Client: The target is ribonuclease P protein component 2 from an Archaeoglobi archaeon: MKDERFRYLAIRIHSQEEIGEEEFARELWSSAYSLFGDLGVSRINLKLIRYSYPFAVVRCSHTSVEMLRSSLACMKEVNGKELCVQVLGISGTIKTAIEKFIQKRLSELGKAENHMSS

The starting minibinder is: SEEERRDLYLRLHAAGVAVAAAATDLPEGMSRDAFVDVSDASGKYVYRIRQRIFKDGGQAFFRVEKIERIQ

This is the structural model for those sequences.
């Protein structure tokens, strides 16, 4: 049986301004096309699985992880808003991408906002 | 060709990753360059990938600031 294998990248978007899902997706695809052309982008099999600023889960073919990482690393700006994309982790399932990487980072950020009173 | 371009950008990204991994104590916001040499029938070319280093949650990562041919 030939099943498509995927990988899911949990990411955090660093920006001074909130970036909308549609504009982020458009720029991600634009970055991928700019680097790899039509055939390259087709190989990535890119999909935006979850988006809740500043976190997202992005899918690619298991053989295209480095192409997706490159595309994310080349994103500097979306509609005049500067950004930097951090890949928090990579997983074979959406559940692990969310639970292991995004929820962990959220917990760490909550602790960093330490309130001294108790 | 598209295949040669794809190979070039993957090599540039890999070189940038290697430079970032070797930059153990770079302050956040510092830039580093990596270089890829390309030779073909039309000549020799050098490409530079310039990256900026960021840190968050105990993780160092980078953003590509510029890719350019310098030769």
């Amino acid at each position: 049986m030939k099943d498509e294998r995927f990988r899911y990248l949990a990411i955090r978007i660093h920006s001074q301004e909130e970036i909308g899902e549609e504009e982020f997706a458009r720029e991600l695809w634009s970055s991928a096309y700019s680097l790899f052309g039509d055939l390259g982008v087709s190989r990535i099999n890119l999909k935006l699985i979850r988006y809740s600023y500043p976190f997202a889960v992005v899918r690619c073919s298991h053989t295209s992880v480095e192409m997706l990482r490159s595309s994310l690393a080349c994103m500097k700006e979306v509609n005049g808003k500067e950004l930097c994309v951090q890949v928090l982790g990579i997983s074979g399932t959406i559940k692990t991408a969310i639970e292991k990487f995004i929820q962990k980072r959220l917990s760490e950020l909550g602790k960093a906002e330490n309130h001294m009173s108790s | 060709s598209e295949e040669e371009r794809r190979d070039l950008y993957l090599r540039l990204h890999a070189a940038g990753v290697a430079v970032a991994a070797a930059a153990t104590d770079l302050p956040e916001g510092m830039s580093r360059d990596a270089f890829v040499d390309v030779s073909d029938a039309s000549g020799k070319y050098v490409y530079r990938i310039r990256q900026r280093i960021f840190k968050d949650g105990g993780q160092a990562f980078f953003r590509v600031e510029k890719i350019e041919r310098i030769q």

Every structure and effect we discuss comes from a computer prediction, not a measurement.

Is F61Y+F62Q a neutral change for binding? On the binder's third strand, Phe61 rests against the target's His14, Cys84, Val85 and Gln86, while Phe62 only grazes its Ala73.

Consultant: No, it's predicted to be strongly detrimental, with no reliable bound arrangement. Tyrosine's hydroxyl may fit poorly against the target's sheet, or glutamine may weaken the binder's hydrophobic packing. The starting design remains the running best.

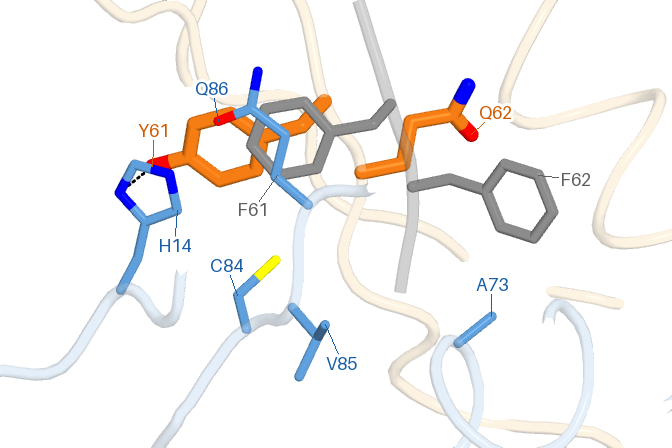
F61Y+F62Q near target His14, Cys84 and Gln86, with old side chains gray, new ones orange and target residues blue. In every panel, a dashed line is a polar contact in that particular model; the text follows the consensus of the predictions, so the two can differ.

Client: Does R6M+D56Y+F62L enhance binding? Arg6, in the binder's first helix, has no steady contact. Asp56, on its second strand, forms salt bridges with the target's Arg12 and Arg105, touches His14 and hydrogen-bonds to Gln86 through the backbone.

Consultant: No, predicted binding drops sharply, and the binder has no dependable placement. A bulky, neutral tyrosine cannot balance two arginines as aspartate does, though the other mutations may contribute.

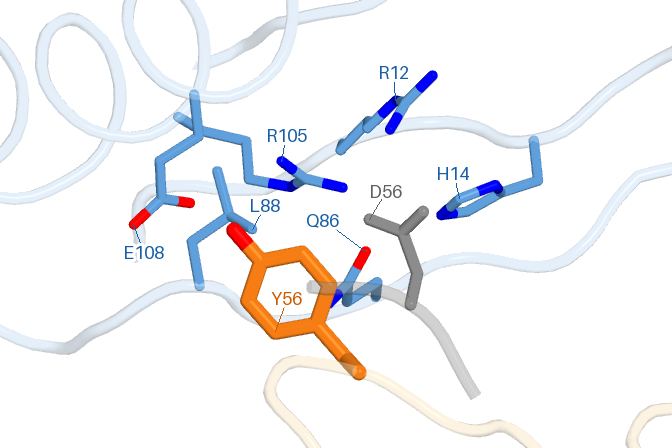
D56Y laid onto the earlier design's pose, near target Arg12, His14 and Arg105.

Client: How does E2L+Y9F+D56N affect the thermodynamic favourability of binding? Besides Asp56, it changes two binder helix residues: Glu2, with no steady contact, and Tyr9, which brushes the target's Leu35 and Phe36.

Consultant: It goes far down in the prediction, leaving no convincing complex. Asparagine keeps aspartate's shape without its charge. Both Asp56 replacements suggest that the charge matters, although neither comes alone. The start is still the running best.

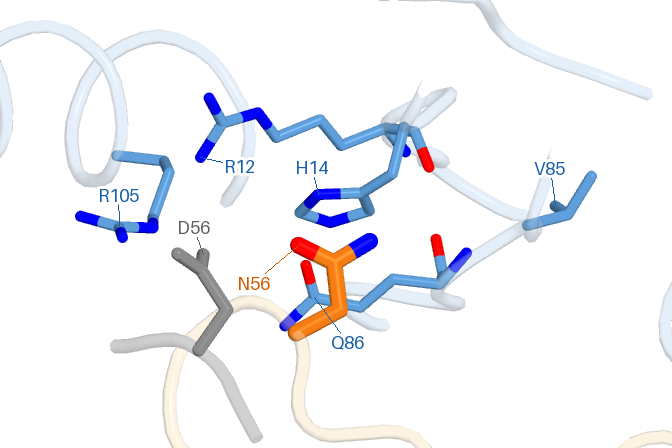
D56N laid onto the earlier design's pose, near target Arg12, Gln86 and Arg105.

Client: Is A21R+F61H neutral? The binder's helical Ala21 makes no lasting contact, and Phe61 is the ring lying on the target's sheet.

Consultant: No, it's predicted to be beneficial, and both mutations enter the running best. His61 touches only the target's Gln86, and Arg21 has no steady partner. Elsewhere, binder Arg5 gains a hydrogen bond to the backbone of target Leu35, and binder His13 gains one to target Glu66. The helix may be seating better, but neither mutation can take sole credit.

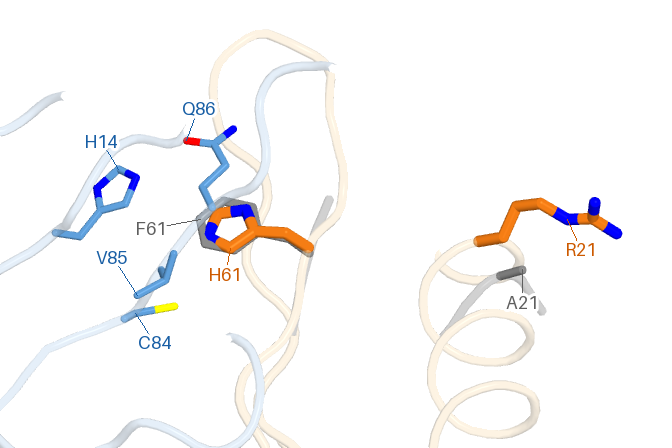
F61H+A21R, with target His14, Cys84, Val85 and Gln86.

Client: Does R5K+E65R enhance binding? Binder Arg5 leans on target Leu35 as well as bonding to its backbone. Glu65, on the binder's third strand, makes a backbone hydrogen bond with target Lys76.

Consultant: No, it greatly reduces predicted binding, and the docking becomes uncertain. Lysine keeps the charge but may lack arginine's reach and hydrogen-bonding geometry. Arg65 could also be repelled by the target's Lys76.

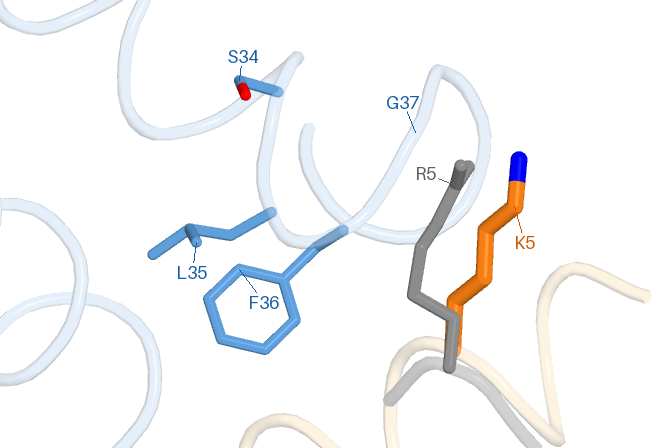
R5K laid onto the earlier design's pose, near target Ser34, Leu35 and Phe36.

Client: How does favourability respond to E2W+G57L+R63K? Binder Glu2 now touches target Leu39, and the loop residue Gly57 skims target Arg105. Arg63, on the binder's third strand, lies against the target's Lys76, Glu82 and Cys84, with a salt bridge to Glu82 and a hydrogen bond to Leu83's backbone.

Consultant: It's predicted to fall steeply, with no trustworthy pose. Lysine would struggle to make both of arginine's polar links at once. Leucine might also strain a turn suited to glycine, or tryptophan might crowd the helix's contact.

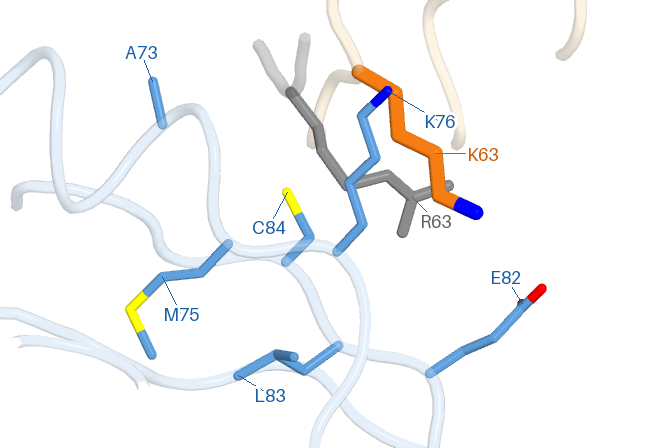
R63K, with target Lys76, Glu82, Leu83 and Cys84.

Client: Is H13S+Q59M neutral? Binder His13 bonds to target Glu66 and sits against Arg69 and Ser70. Gln59, on the binder's third strand, hydrogen-bonds to the target's Gln86 and the backbone of Val87.

Consultant: No, it's expected to be very detrimental, and no clear binding mode emerges. Serine is probably too short to stand in for histidine, and methionine lacks glutamine's hydrogen-bonding amide.

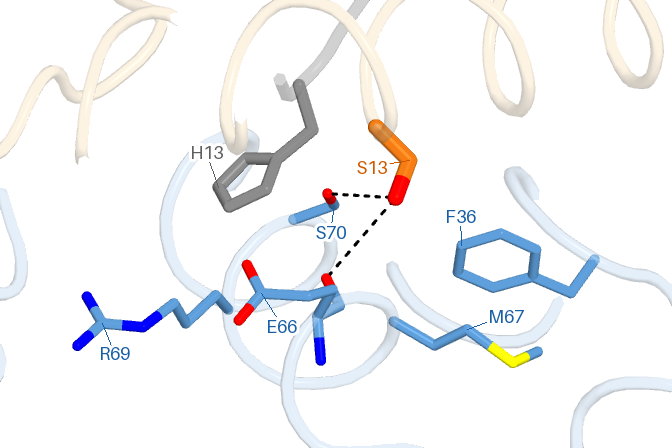
H13S, with target Glu66, Arg69 and Ser70.

Client: Does L10F+E65F enhance binding? Along with Glu65, it replaces the binder's helical Leu10, which nestles against the target's Glu66 and Met67.

Consultant: No, modelled binding is much weaker, without a reliable placement. A rigid ring may not fit leucine's space between the helices. Phe65 could still make a backbone bond, but it gives up a negative charge near the target's Lys76.

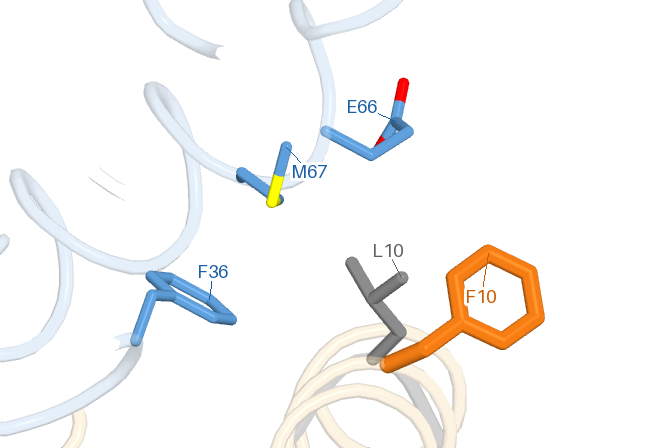
L10F laid onto the earlier design's pose, near target Phe36, Glu66 and Met67.

Client: What happens to favourability with H13A+G57M? These are the binder's histidine on the target's helix and its glycine near target Arg105.

Consultant: The predicted value goes far down, and the complex is poorly defined. Alanine offers neither histidine's hydrogen bond nor its broad surface. Methionine may also restrict the loop beside the binder's Asp56.

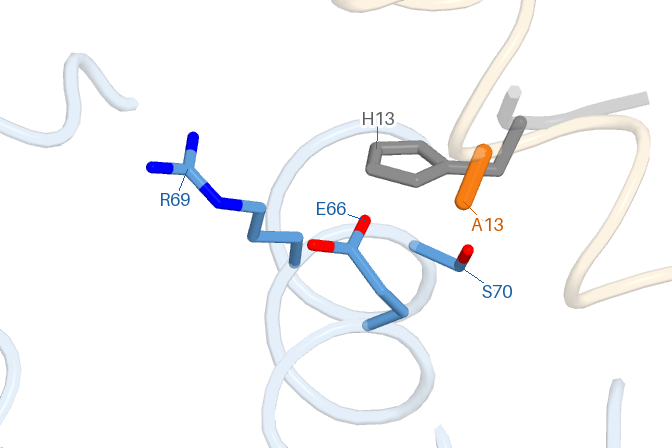
H13A, with target Glu66, Arg69 and Ser70.

Client: Is H13R+R63Y+V64E neutral? Besides the binder's His13 and Arg63, it changes Val64, which contacts the target's Ala73 and Cys74 and pairs backbone to backbone with Ala73.

Consultant: No, it's predicted to be severely detrimental, with no settled pose. Tyr63 cannot form the salt bridge, Glu64 puts a charge against a nonpolar patch, and Arg13 would approach the target's Arg69. Any of these could be responsible.

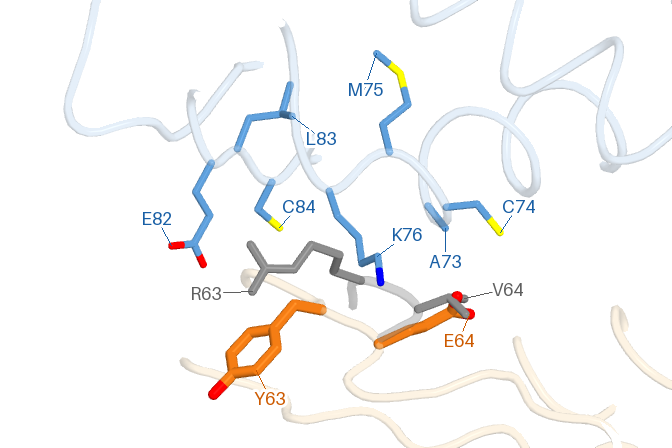
R63Y+V64E laid onto the earlier design's pose, near target Ala73, Cys74 and Glu82.

Client: Does R5M+R63E enhance binding? These binder arginines reach the target's Leu35 and Glu82, respectively.

Consultant: No, it sharply reduces predicted binding, and the binder's position is unresolved. Methionine cannot donate Arg5's hydrogen bond, and Glu63 would face the like-charged Glu82. With lysine and tyrosine also faring badly at 63, arginine itself seems to matter, though every test includes other mutations.

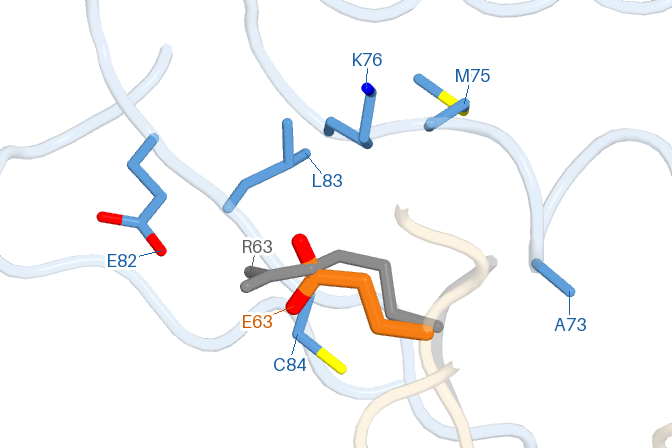
R63E laid onto the earlier design's pose, near target Lys76, Glu82 and Leu83.

Client: How is favourability affected by R5A+L10I? Both sit in the binder's helix, facing the target's Leu35 and its Glu66 and Met67, respectively.

Consultant: It's computed to go down heavily, leaving no credible docking. Alanine removes the arginine's reach altogether. Isoleucine is as large as leucine but branches nearer the backbone, which may suit both the helix and the contact less well.

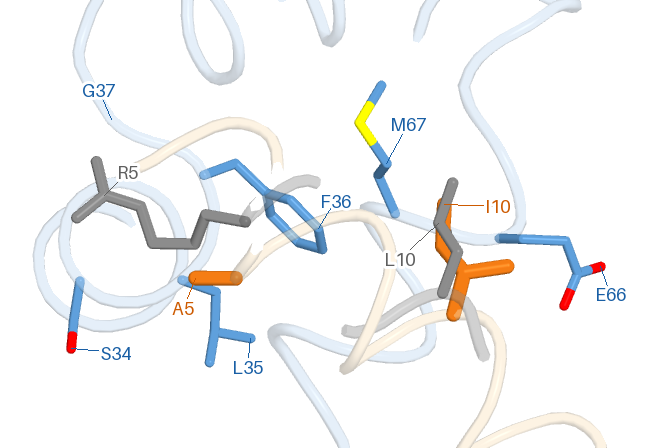
R5A+L10I laid onto the earlier design's pose, near target Leu35, Glu66 and Met67.

Client: Is Y9Q+E65F neutral? Binder Tyr9 now lies against the target's Leu35 and Phe36, and Glu65 still bonds to its Lys76.

Consultant: No, the prediction is markedly worse, with no dependable complex. Glutamine probably covers those hydrophobic residues less well than an aromatic ring. However, E65F appears in both this and an earlier poor variant, so it could account for the loss.

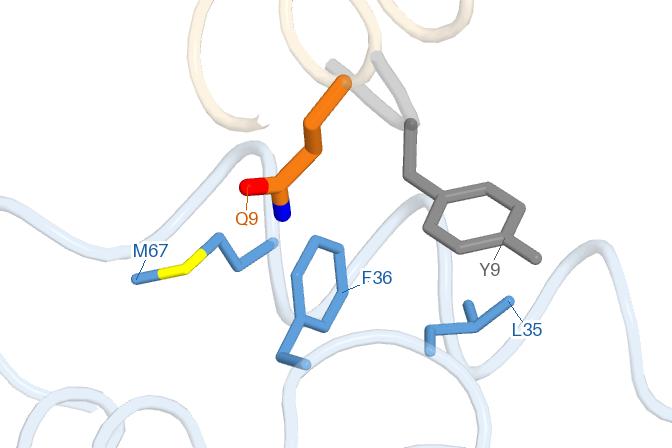
Y9Q laid onto the earlier design's pose, near target Leu35, Phe36 and Met67.

Client: Does L10R+E28Y enhance binding? Binder Leu10 contacts target Glu66 and Met67, while Glu28, in a binder loop, only just reaches target Arg105.

Consultant: No, expected binding falls a long way, and the pose is unreliable. Arginine might pair with Glu66, but would bring a charge against Met67, where leucine's compact shape seems to fit. Tyr28 also removes an acid near Arg105. The running best is still the A21R+F61H variant.

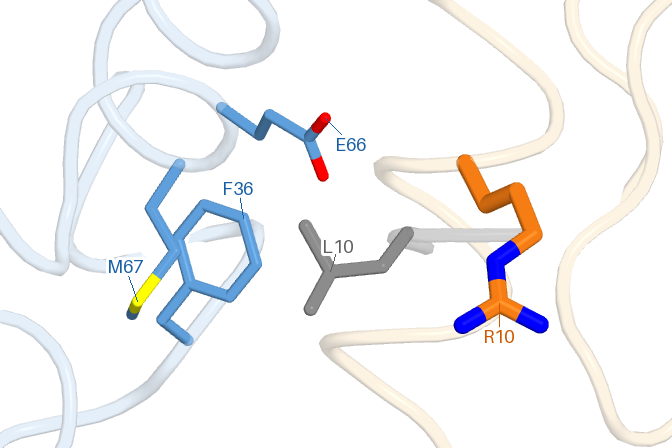
L10R, with target Phe36, Glu66 and Met67.

Client: How does D7E+F35S+A60L affect favourability? The binder's Asp7 is in its first helix, Phe35 in its first strand and Ala60 in its third. None touches the target consistently.

Consultant: It goes up in the prediction, and all three mutations join the running best. The new residues make no steady target contact either, so contacts don't explain the gain. A change in the binder's own packing or helix stability is possible.

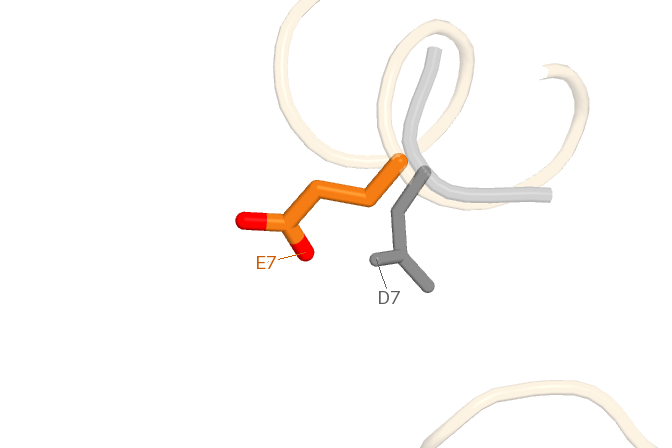
D7E, with no target residue close enough to draw.

Client: Is I49Q+H61F neutral? Ile49, on the binder's second strand, has no regular target contact, and His61 touches only target Gln86.

Consultant: No, it's predicted to be beneficial, and this becomes the running best. Gln49 has no steady partner, while the restored Phe61 covers the target's His14, Cys84 and Gln86. That broader packing may help. Yet the opposite swap also belongs to an improved variant, so the accompanying mutations may matter as much as the ring.

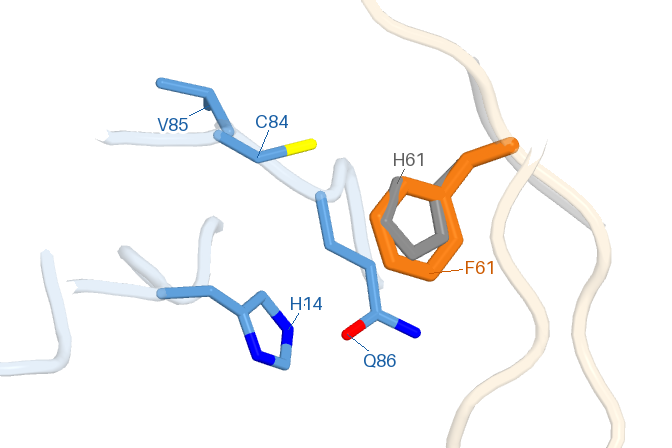
H61F, with target His14, Cys84, Val85 and Gln86.

Client: Which design is best overall?

Consultant: That one, which carries D7E+A21R+F35S+I49Q+A60L relative to the start. Its predicted binding is far better, and its interface is modelled with confidence.

Its sequence is: SEEERRELYLRLHAAGVAVARAATDLPEGMSRDASVDVSDASGKYVYRQRQRIFKDGGQLFFRVEKIERIQ

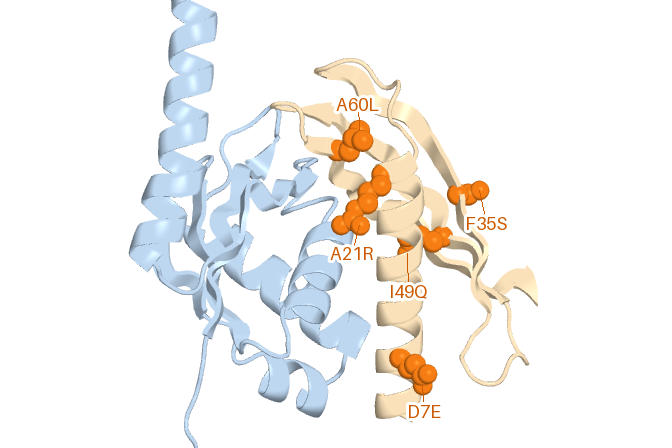
The whole final complex, with the target pale blue, the binder pale orange and side chains that differ from the start as orange spheres.

Client: What does this target want from a binder?

Consultant: The predictions favor two contact surfaces. On the binder's strands, they favor an acidic Asp56 between target Arg12 and Arg105, Gln59's amide for target Gln86 and Val87, and Arg63 for target Glu82 and Leu83. Phe54 and Phe61 supply rings against target Cys84, though histidine is tolerated at 61. Nonpolar Val64 and acidic Glu65 make backbone bonds to target Ala73 and Lys76.

On the binder's helix, they favor Arg5 bonding to the backbone of target Ser34 and Leu35, aromatic Tyr9 on target Leu35 and Phe36, Leu10 on target Met67, and His13 against target Arg69 and Ser70. Binder Glu2 and Arg6 add packing, although Arg6 sits near the target's like-charged Arg43.

They disfavor removing the charge at binder position 56, replacing Arg5 or Arg63 even with lysine, altering Leu10 or His13, putting a charge at 64, and giving up Gly57 or Glu65. These warnings are inferences from combined mutations. Every lasting substitution lies outside the steady contacts, so the predictions favor preserving those contacts while varying the scaffold around them.